Scientist: The target is a ribosomal protein eL8/eL30/eS12/Gadd45 domain-containing protein: MSDLNKLIKAKVKEGKVIMGYGEVLKLLKTQKLKKVVYANNLPADKIKMIEHNSKISKTDIEEYQGNGMDLGLVCGKPFSVGVIAIKGSEK

The starting nanobody, numbered sequentially along its chain, is: QVQLQESGGGLVQAGGSLRLSCAASGRTFSITIMGWFRKAPGKEREFVAAINLRDGRTYYADSVKGRFAFSRDNAKNTVYLQMNSLKPEDTAVYYCVAVRKISDDDDDYDIKVYWGQGTQVTVSS

Predicted starting complex, target first:
């Protein structure tokens, strides 16, 4: 199990993961998040939009080494998830 | 609008095999994902296996890879989970799950998730 997978699973259990392109994009426009993770099959225009807003908000961003189904499953969901955000840490 | 009927659970000795079935009825033409989750006493529901019906790609939890195998009968809207080399740790209620896309437009958030009632699998040591 990768370190990213361990982080995502832990944060899902803590209730600190936001799922969905639109919801993540909305949050990025108003705040800094701990990390944004996107599936490797996310359309390029959506990747560019998430990257742009992550740079503005100074949020870490990472491509998931898996498609939307893989990302959804690590989040415990039976459906595809293109983008997730991990909310800020206790710090 | 989608009904799921599981069958094939039961009691089996460790090392044995079972085959679970899940038949979907209703508005099945828009089902895009089918799969299995399981719930053991005192544990959270966990993913077991799934298939993306649009591209045929299958997914397995690490704990079942190489032991469980997914198959489908498109004519009957039925999926199967062949469970081999069963261990006591596989004891759980197994739930079939189906994901239906509500709309054909660009709104990918328009999905509905259906769960079966569950079938008990008990693996004795």
């Amino acid at each position: 199990m990768s370190d990213l997978n361990k982080l995502i699973k832990a944060k899902v259990k803590e209730g600190k993961v936001i799922m969905g392109y639109g919801e993540v994009l909305k949050l990025l426009k108003t705040q800094k998040l701990k990390k944004v993770v996107y599936a490797n099959n996310l359309p390029a225009d959506k990747i560019k939009m998430i990257e742009h807003n992550s740079k503005i908000s100074k949020t870490d961003i990472e491509e998931y080494q898996g498609n939307g189904m893989d990302l959804g499953l690590v989040c415990g969901k039976p459906f595809s998830v293109g983008v997730i955000a991990i909310k800020g840490s206790e710090k | 609008q989608v009904q799921l009927q599981e069958s094939g659970g039961g009691l089996v000795q460790a090392g044995g095999s079972l085959r679970l079935s899940c038949a979907a009825s209703g508005r099945t033409f828009s089902i895009t994902i089918m799969g299995w989750f399981r719930k053991a006493p005192g544990k959270e529901r966990e993913f077991v296996a799934a298939i993306n019906l649009r591209d045929g790609r299958t997914y397995y939890a690490d704990s079942v890879k190489g032991r469980f195998a997914f198959s489908r009968d498109n004519a009957k809207n039925t999926v199967y989970l062949q469970m081999n080399s069963l261990k006591p740790e596989d004891t759980a209620v197994y739930y079939c799950v189906a994901v239906r896309k509500i709309s054909d437009d660009d709104d990918d958030y328009d999905i509905k998730v259906y769960w079966g009632q569950g079938t008990q699998v008990t693996v004795s040591s």

All structures and binding changes here are computer predictions, not laboratory measurements.

What would you expect I33->T with I102->L in the binder to do to binding?

Colleague: Probably strengthen it, so this becomes the baseline. In CDR1, I33 rests against the target's M69, while threonine only grazes M69 and P78. Position 102 in CDR3 has no lasting contact either way. The contacts don't explain the gain, and neither mutation can take sole credit.

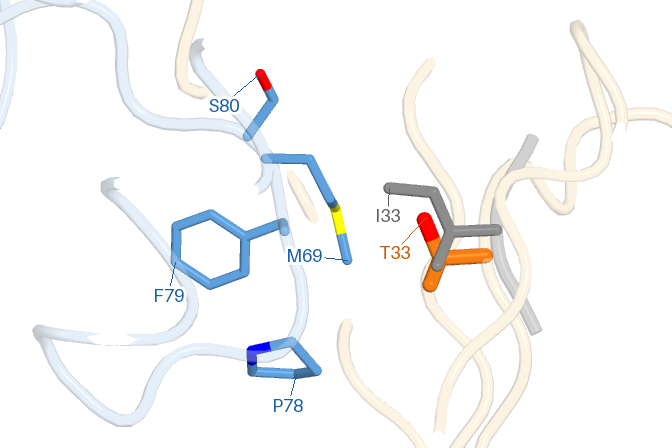
I33->T near target M69, P78, F79 and S80, with the old side chain gray, the new orange and target residues blue. Throughout, dashed lines are the polar contacts of just the one model drawn; a bond that most other predictions lack is treated as absent in the text.

Scientist: How would binding shift with Y109->I?

Colleague: Probably very little, so the baseline stays. This CDR3 tyrosine touches the target's G20, and isoleucine adds M19, F79 and V81. Touching more residues brings no evident benefit here.

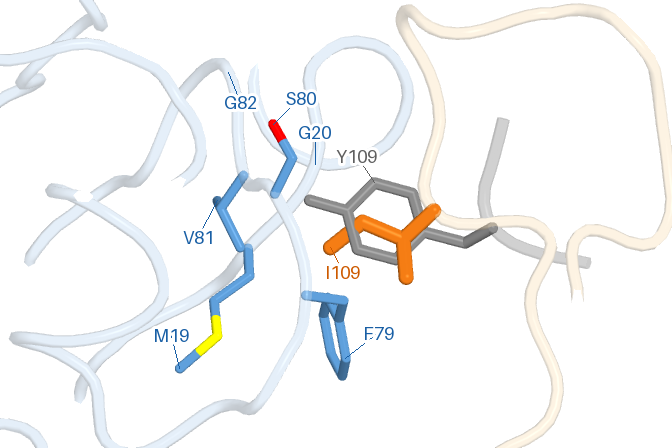
Y109->I near target M19, G20, F79 and V81.

Scientist: Might a variant with D105->Q, D107->E and V113->Y bind more poorly?

Colleague: Yes, far poorer binding is expected, with no reliable placement on the target. In the baseline's CDR3, D105 has no steady contact, D107 meets the target's Y21 and forms a salt bridge with K46, and V113 lies against its P78 and F79. Tyrosine might crowd that hydrophobic patch, but the three effects can't be separated.

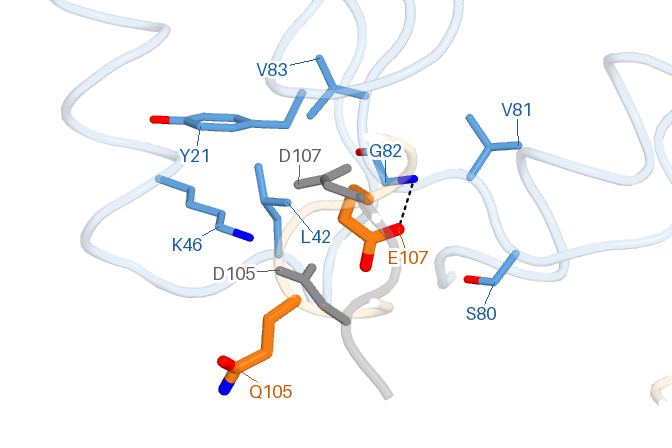
D107->E and D105->Q with target Y21, L42 and K46.

Scientist: What should V99->M, D105->Y and D106->L do together?

Colleague: Probably weaken binding greatly, and the bound arrangement becomes uncertain. Of these CDR3 residues, only V99 consistently touches the target, at P78 and F79. That makes the longer methionine a suspect, though this trial doesn't isolate it.

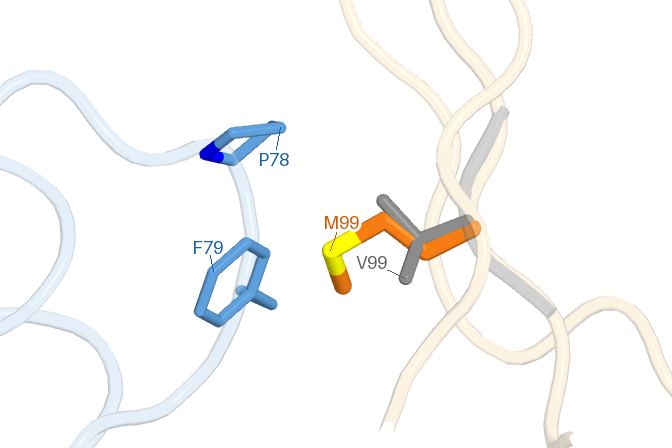
V99->M overlaid on the baseline's pose, beside target P78 and F79.

Scientist: How would binding respond to R57->N?

Colleague: It would probably hold steady, and R57 stays. This CDR2 arginine just brushes the target's N67. Asparagine loses that contact, which apparently contributes little.

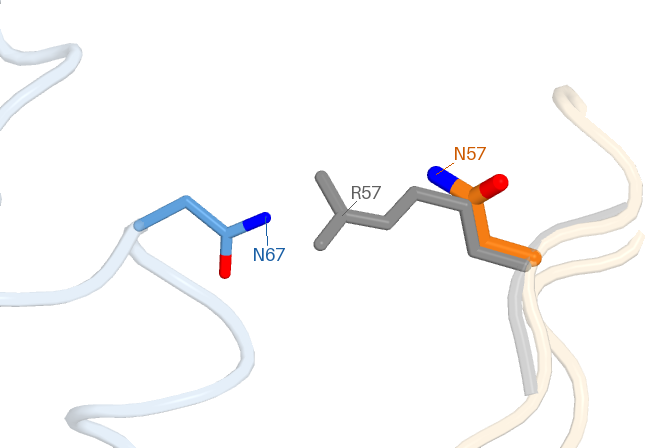
R57->N beside target N67.

Scientist: Might V99->I bind less well?

Colleague: Yes, it should bind much less well, and no dependable pose emerges. Isoleucine keeps valine's branched, hydrophobic character and adds just one carbon, which suggests very little room against the target's P78 and F79.

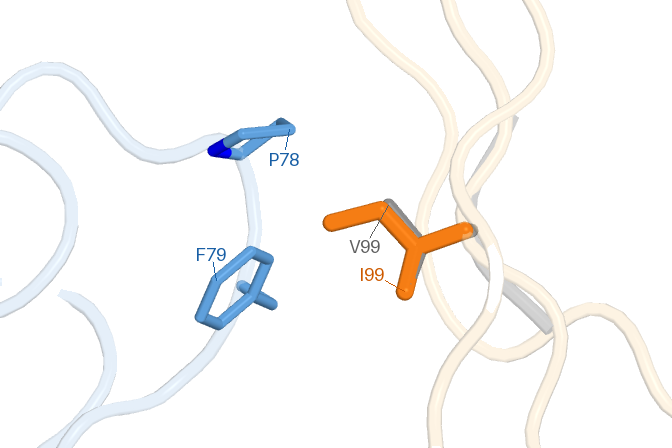
V99->I overlaid on the baseline's pose, beside target P78 and F79.

Scientist: What do you expect from Y59->I with D106->Y?

Colleague: Probably much weaker binding, with no trustworthy new contacts to read. Y59 in CDR2 hydrogen-bonds to the target's N67 and lies against M69 and L73, while the binder's D106 has no steady partner. Losing the tyrosine's ring and hydroxyl is the likelier cause.

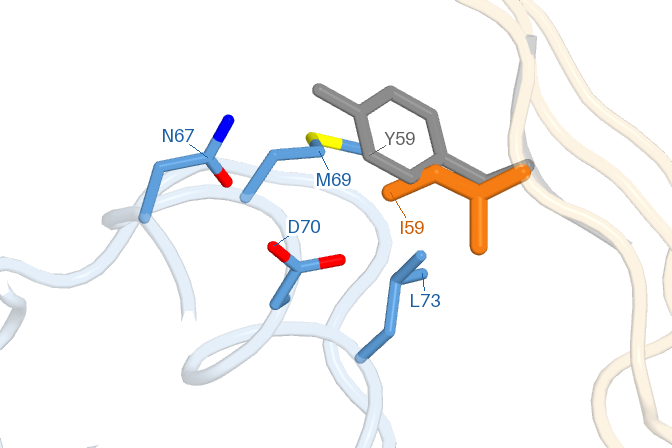
Y59->I overlaid on the baseline's pose, with target N67, M69, D70 and L73.

Scientist: How would binding change with V97->W and Y109->T?

Colleague: It would likely weaken sharply, leaving the binder's placement unclear. V97 in CDR3 normally meets the target's P78, and Y109 its G20. Since position 109 tolerates isoleucine, I suspect tryptophan's bulk, though threonine isn't ruled out.

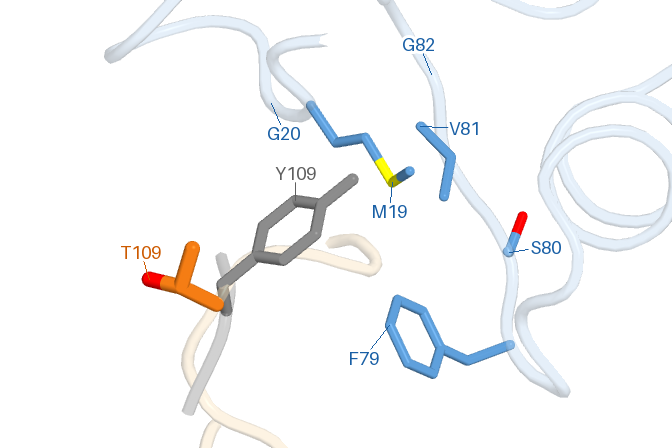
Y109->T overlaid on the baseline's pose, with target M19, G20, F79 and V81.

Scientist: Might Y59->P with D107->E reduce binding?

Colleague: Yes, a large loss is predicted, without a credible pose. Proline removes the ring lying on the target's M69 and L73 and may distort the backbone. Glutamate keeps the charge that pairs with the target's K46 but reaches farther. Either could contribute.

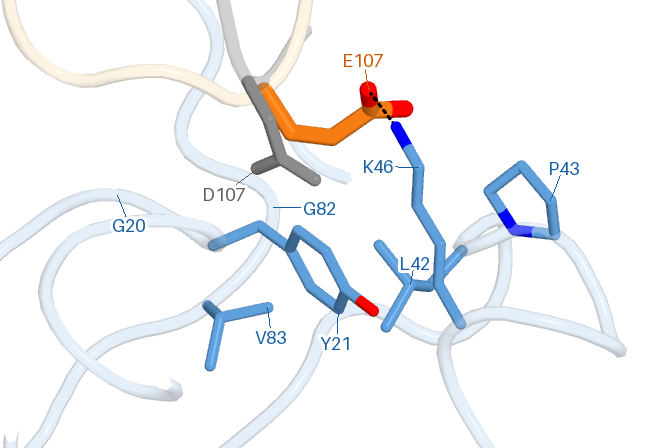
D107->E near target Y21, L42, P43 and K46.

Scientist: What would Y59->N alone do?

Colleague: Probably weaken binding severely, and the complex can't be placed with confidence. Asparagine can hydrogen-bond, but it presumably is too short and polar to replace a ring spanning the target's M69 and L73.

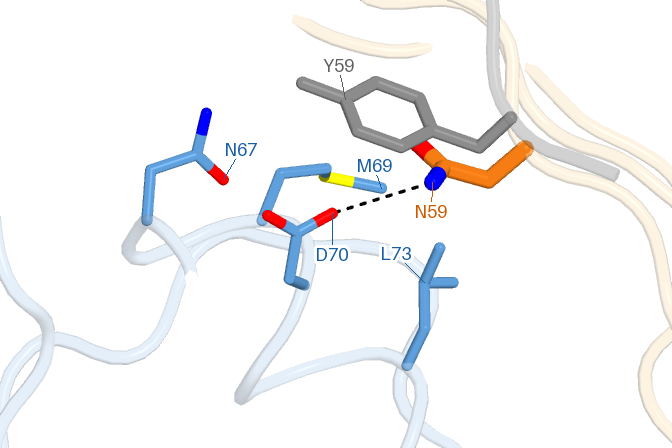
Y59->N with target N67, M69, D70 and L73.

Scientist: How would binding shift if the binder took on D106->G and Y109->D?

Colleague: It would probably stay about level, so neither is kept. Position 106 has no stable contact before or after, and aspartate at 109 lets go of the target's G20. That tyrosine contact seems dispensable.

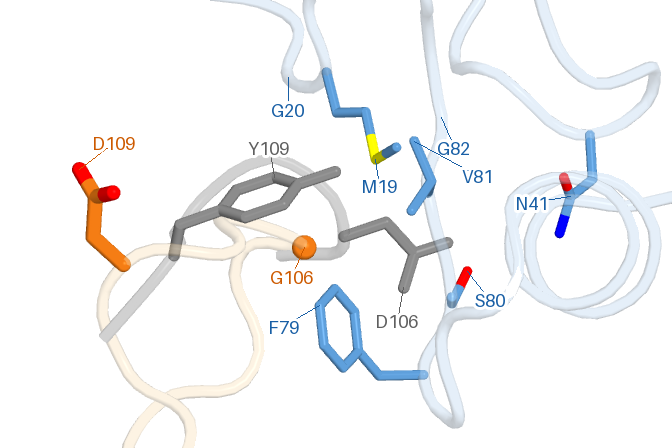
Y109->D and D106->G with target G20, N41, F79 and V81.

Scientist: Might T33->V, D107->L and Y109->G together bind more poorly?

Colleague: No, they should bind better, and all three join the baseline. V33 settles against the target's M69. L107 trades aspartate's contacts with the target's Y21 and K46 for packing against N41, L42 and G82, while G109 has no steady partner. Nonpolar packing may outweigh the lost salt bridge, but the credit belongs to the set.

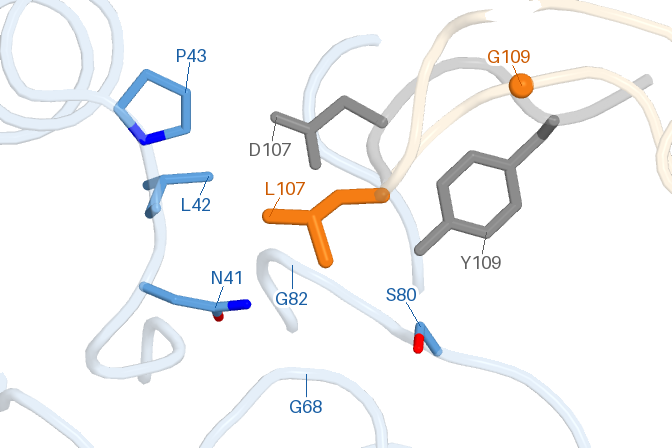
D107->L and Y109->G, with the old binder overlaid on the new pose, near target N41, L42 and G82.

Scientist: What effect, if any, do you expect from A50->V?

Colleague: Probably stronger binding, and it is carried forward. Alanine in CDR2 only skims the target's M69, whereas valine reaches L73. Its extra methyl groups plausibly fill space beside that hydrophobic helix residue.

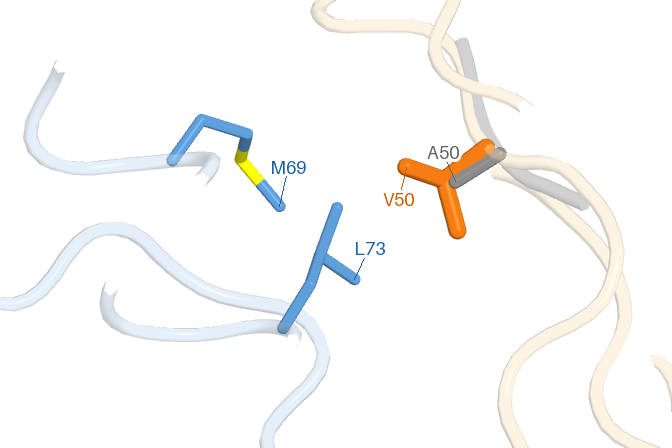
A50->V beside target M69 and L73.

Scientist: How would I111->V affect binding?

Colleague: It would probably strengthen it, and the baseline takes it on. Both side chains sit against the target's F79 from CDR3. Valine may fit more comfortably, but the contacts don't show why.

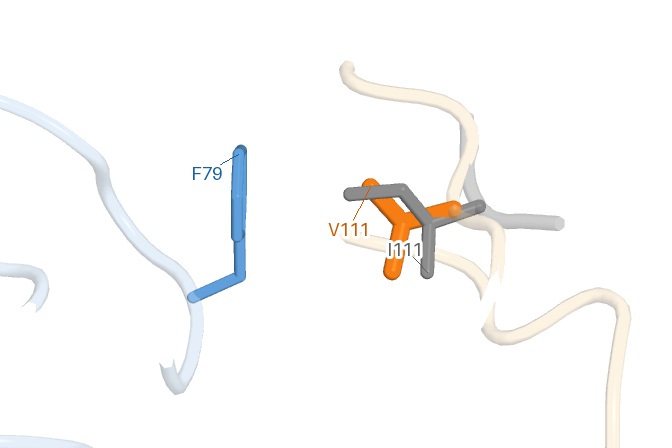
I111->V beside target F79.

Scientist: Might Y59->W be expected to bind more weakly?

Colleague: No, binding should be similar, and tyrosine stays. Tryptophan still covers the target's M69 and L73, and hydrogen-bonds to D70 instead of N67. Elsewhere, the binder's D108 gains contact with target V81 and a hydrogen bond to the V83 backbone, while binder V33 loses target M69 and binder D105 loses a salt bridge to K46. These changes may cancel out.

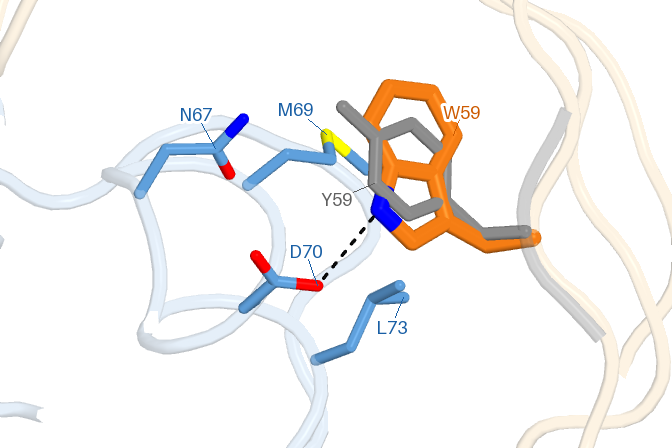
Y59->W with target N67, M69, D70 and L73.

Scientist: What would you expect Y59->M to do?

Colleague: Probably weaken binding. Methionine still reaches the target's M69 and L73, but gives up the N67 hydrogen bond and the D70 contact. Hydrophobic contact alone seems a poor match for an aromatic ring carrying a hydrogen-bond donor.

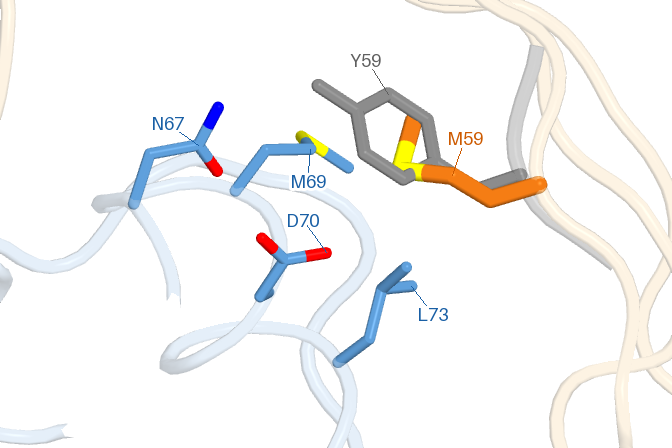
Y59->M with target N67, M69, D70 and L73.

Scientist: How would binding shift with V97->F?

Colleague: It would likely fall steeply. Phenylalanine still meets the target's P78, but the binder's V33 comes away from target M69. The larger side chain may push the surfaces out of register.

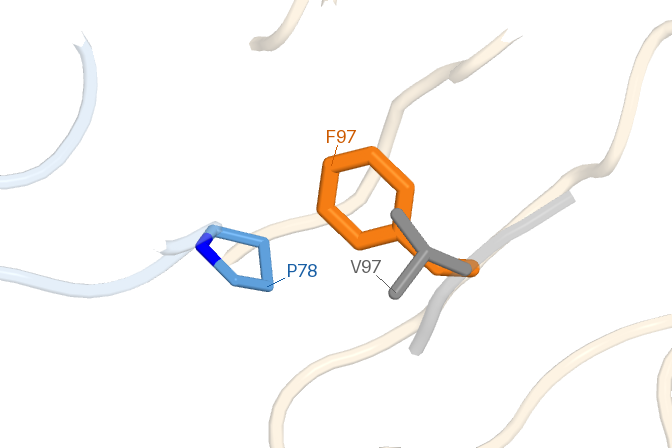
V97->F beside target P78.

Scientist: Might the D108->H variant bind more poorly?

Colleague: Yes, poorer binding is expected. D108 in CDR3 nestles against the target's G20 and G82 and hydrogen-bonds to the backbone of Y21 and G82. Histidine holds none of these, and the binder's L107 also loses target N41. A compact carboxylate probably suits this exposed backbone better than a ring.

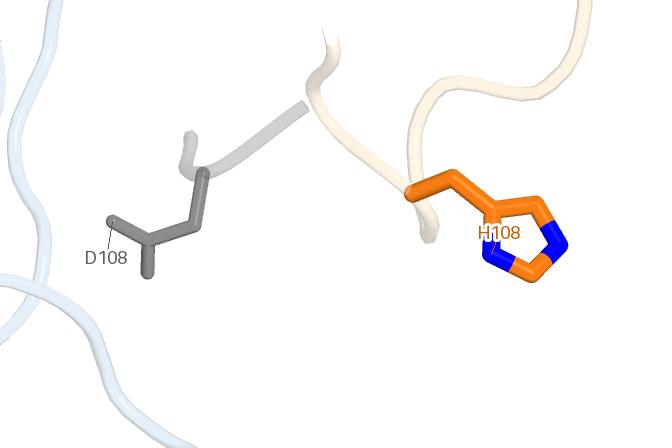
D108->H, with the old binder overlaid on the new pose and no target residue close enough to draw.

Scientist: Which design comes out best overall?

Colleague: The one carrying I33->V, A50->V, I102->L, D107->L, Y109->G and I111->V. It has a confidently modelled interface and is predicted to bind far better than the start: QVQLQESGGGLVQAGGSLRLSCAASGRTFSITVMGWFRKAPGKEREFVAVINLRDGRTYYADSVKGRFAFSRDNAKNTVYLQMNSLKPEDTAVYYCVAVRKLSDDDLDGDVKVYWGQGTQVTVSS

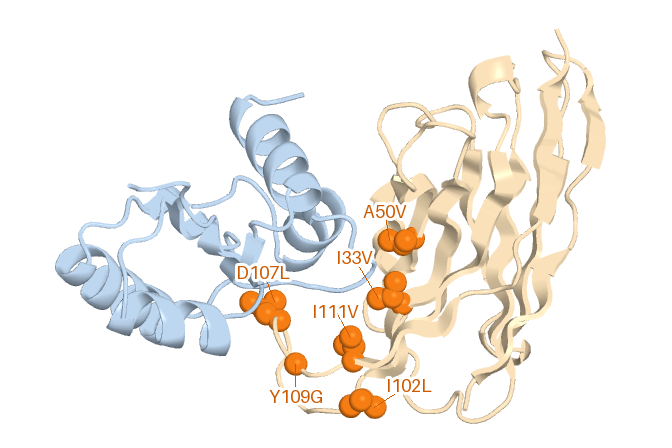
The final complex, with the target pale blue, the binder pale orange and side chains differing from the start as orange spheres.

Scientist: So what does this target want from a binder?

Colleague: The predictions favor compact hydrophobic side chains around the target's P78 and F79: valines at binder positions 97, 99, 111 and 113, alongside framework F37. Against the target helix bearing M69 and L73, they favor the binder's V33, F47 and V50, plus a hydrogen-bonding aromatic at 59, either tyrosine or tryptophan.

In CDR3, they favor aspartate at 108 to engage the target's backbone. Beside it, L107 adds packing and a backbone hydrogen bond to target V81, though its individual benefit is unresolved. The best model also has salt bridges from binder E44 and D105 to target K13 and K46, respectively.

Binder positions 57, 106 and 109 appear more forgiving. The predictions argue against enlarging 97 or 99, removing the aromatic ring at 59, or giving up the backbone hydrogen bonds made by D108.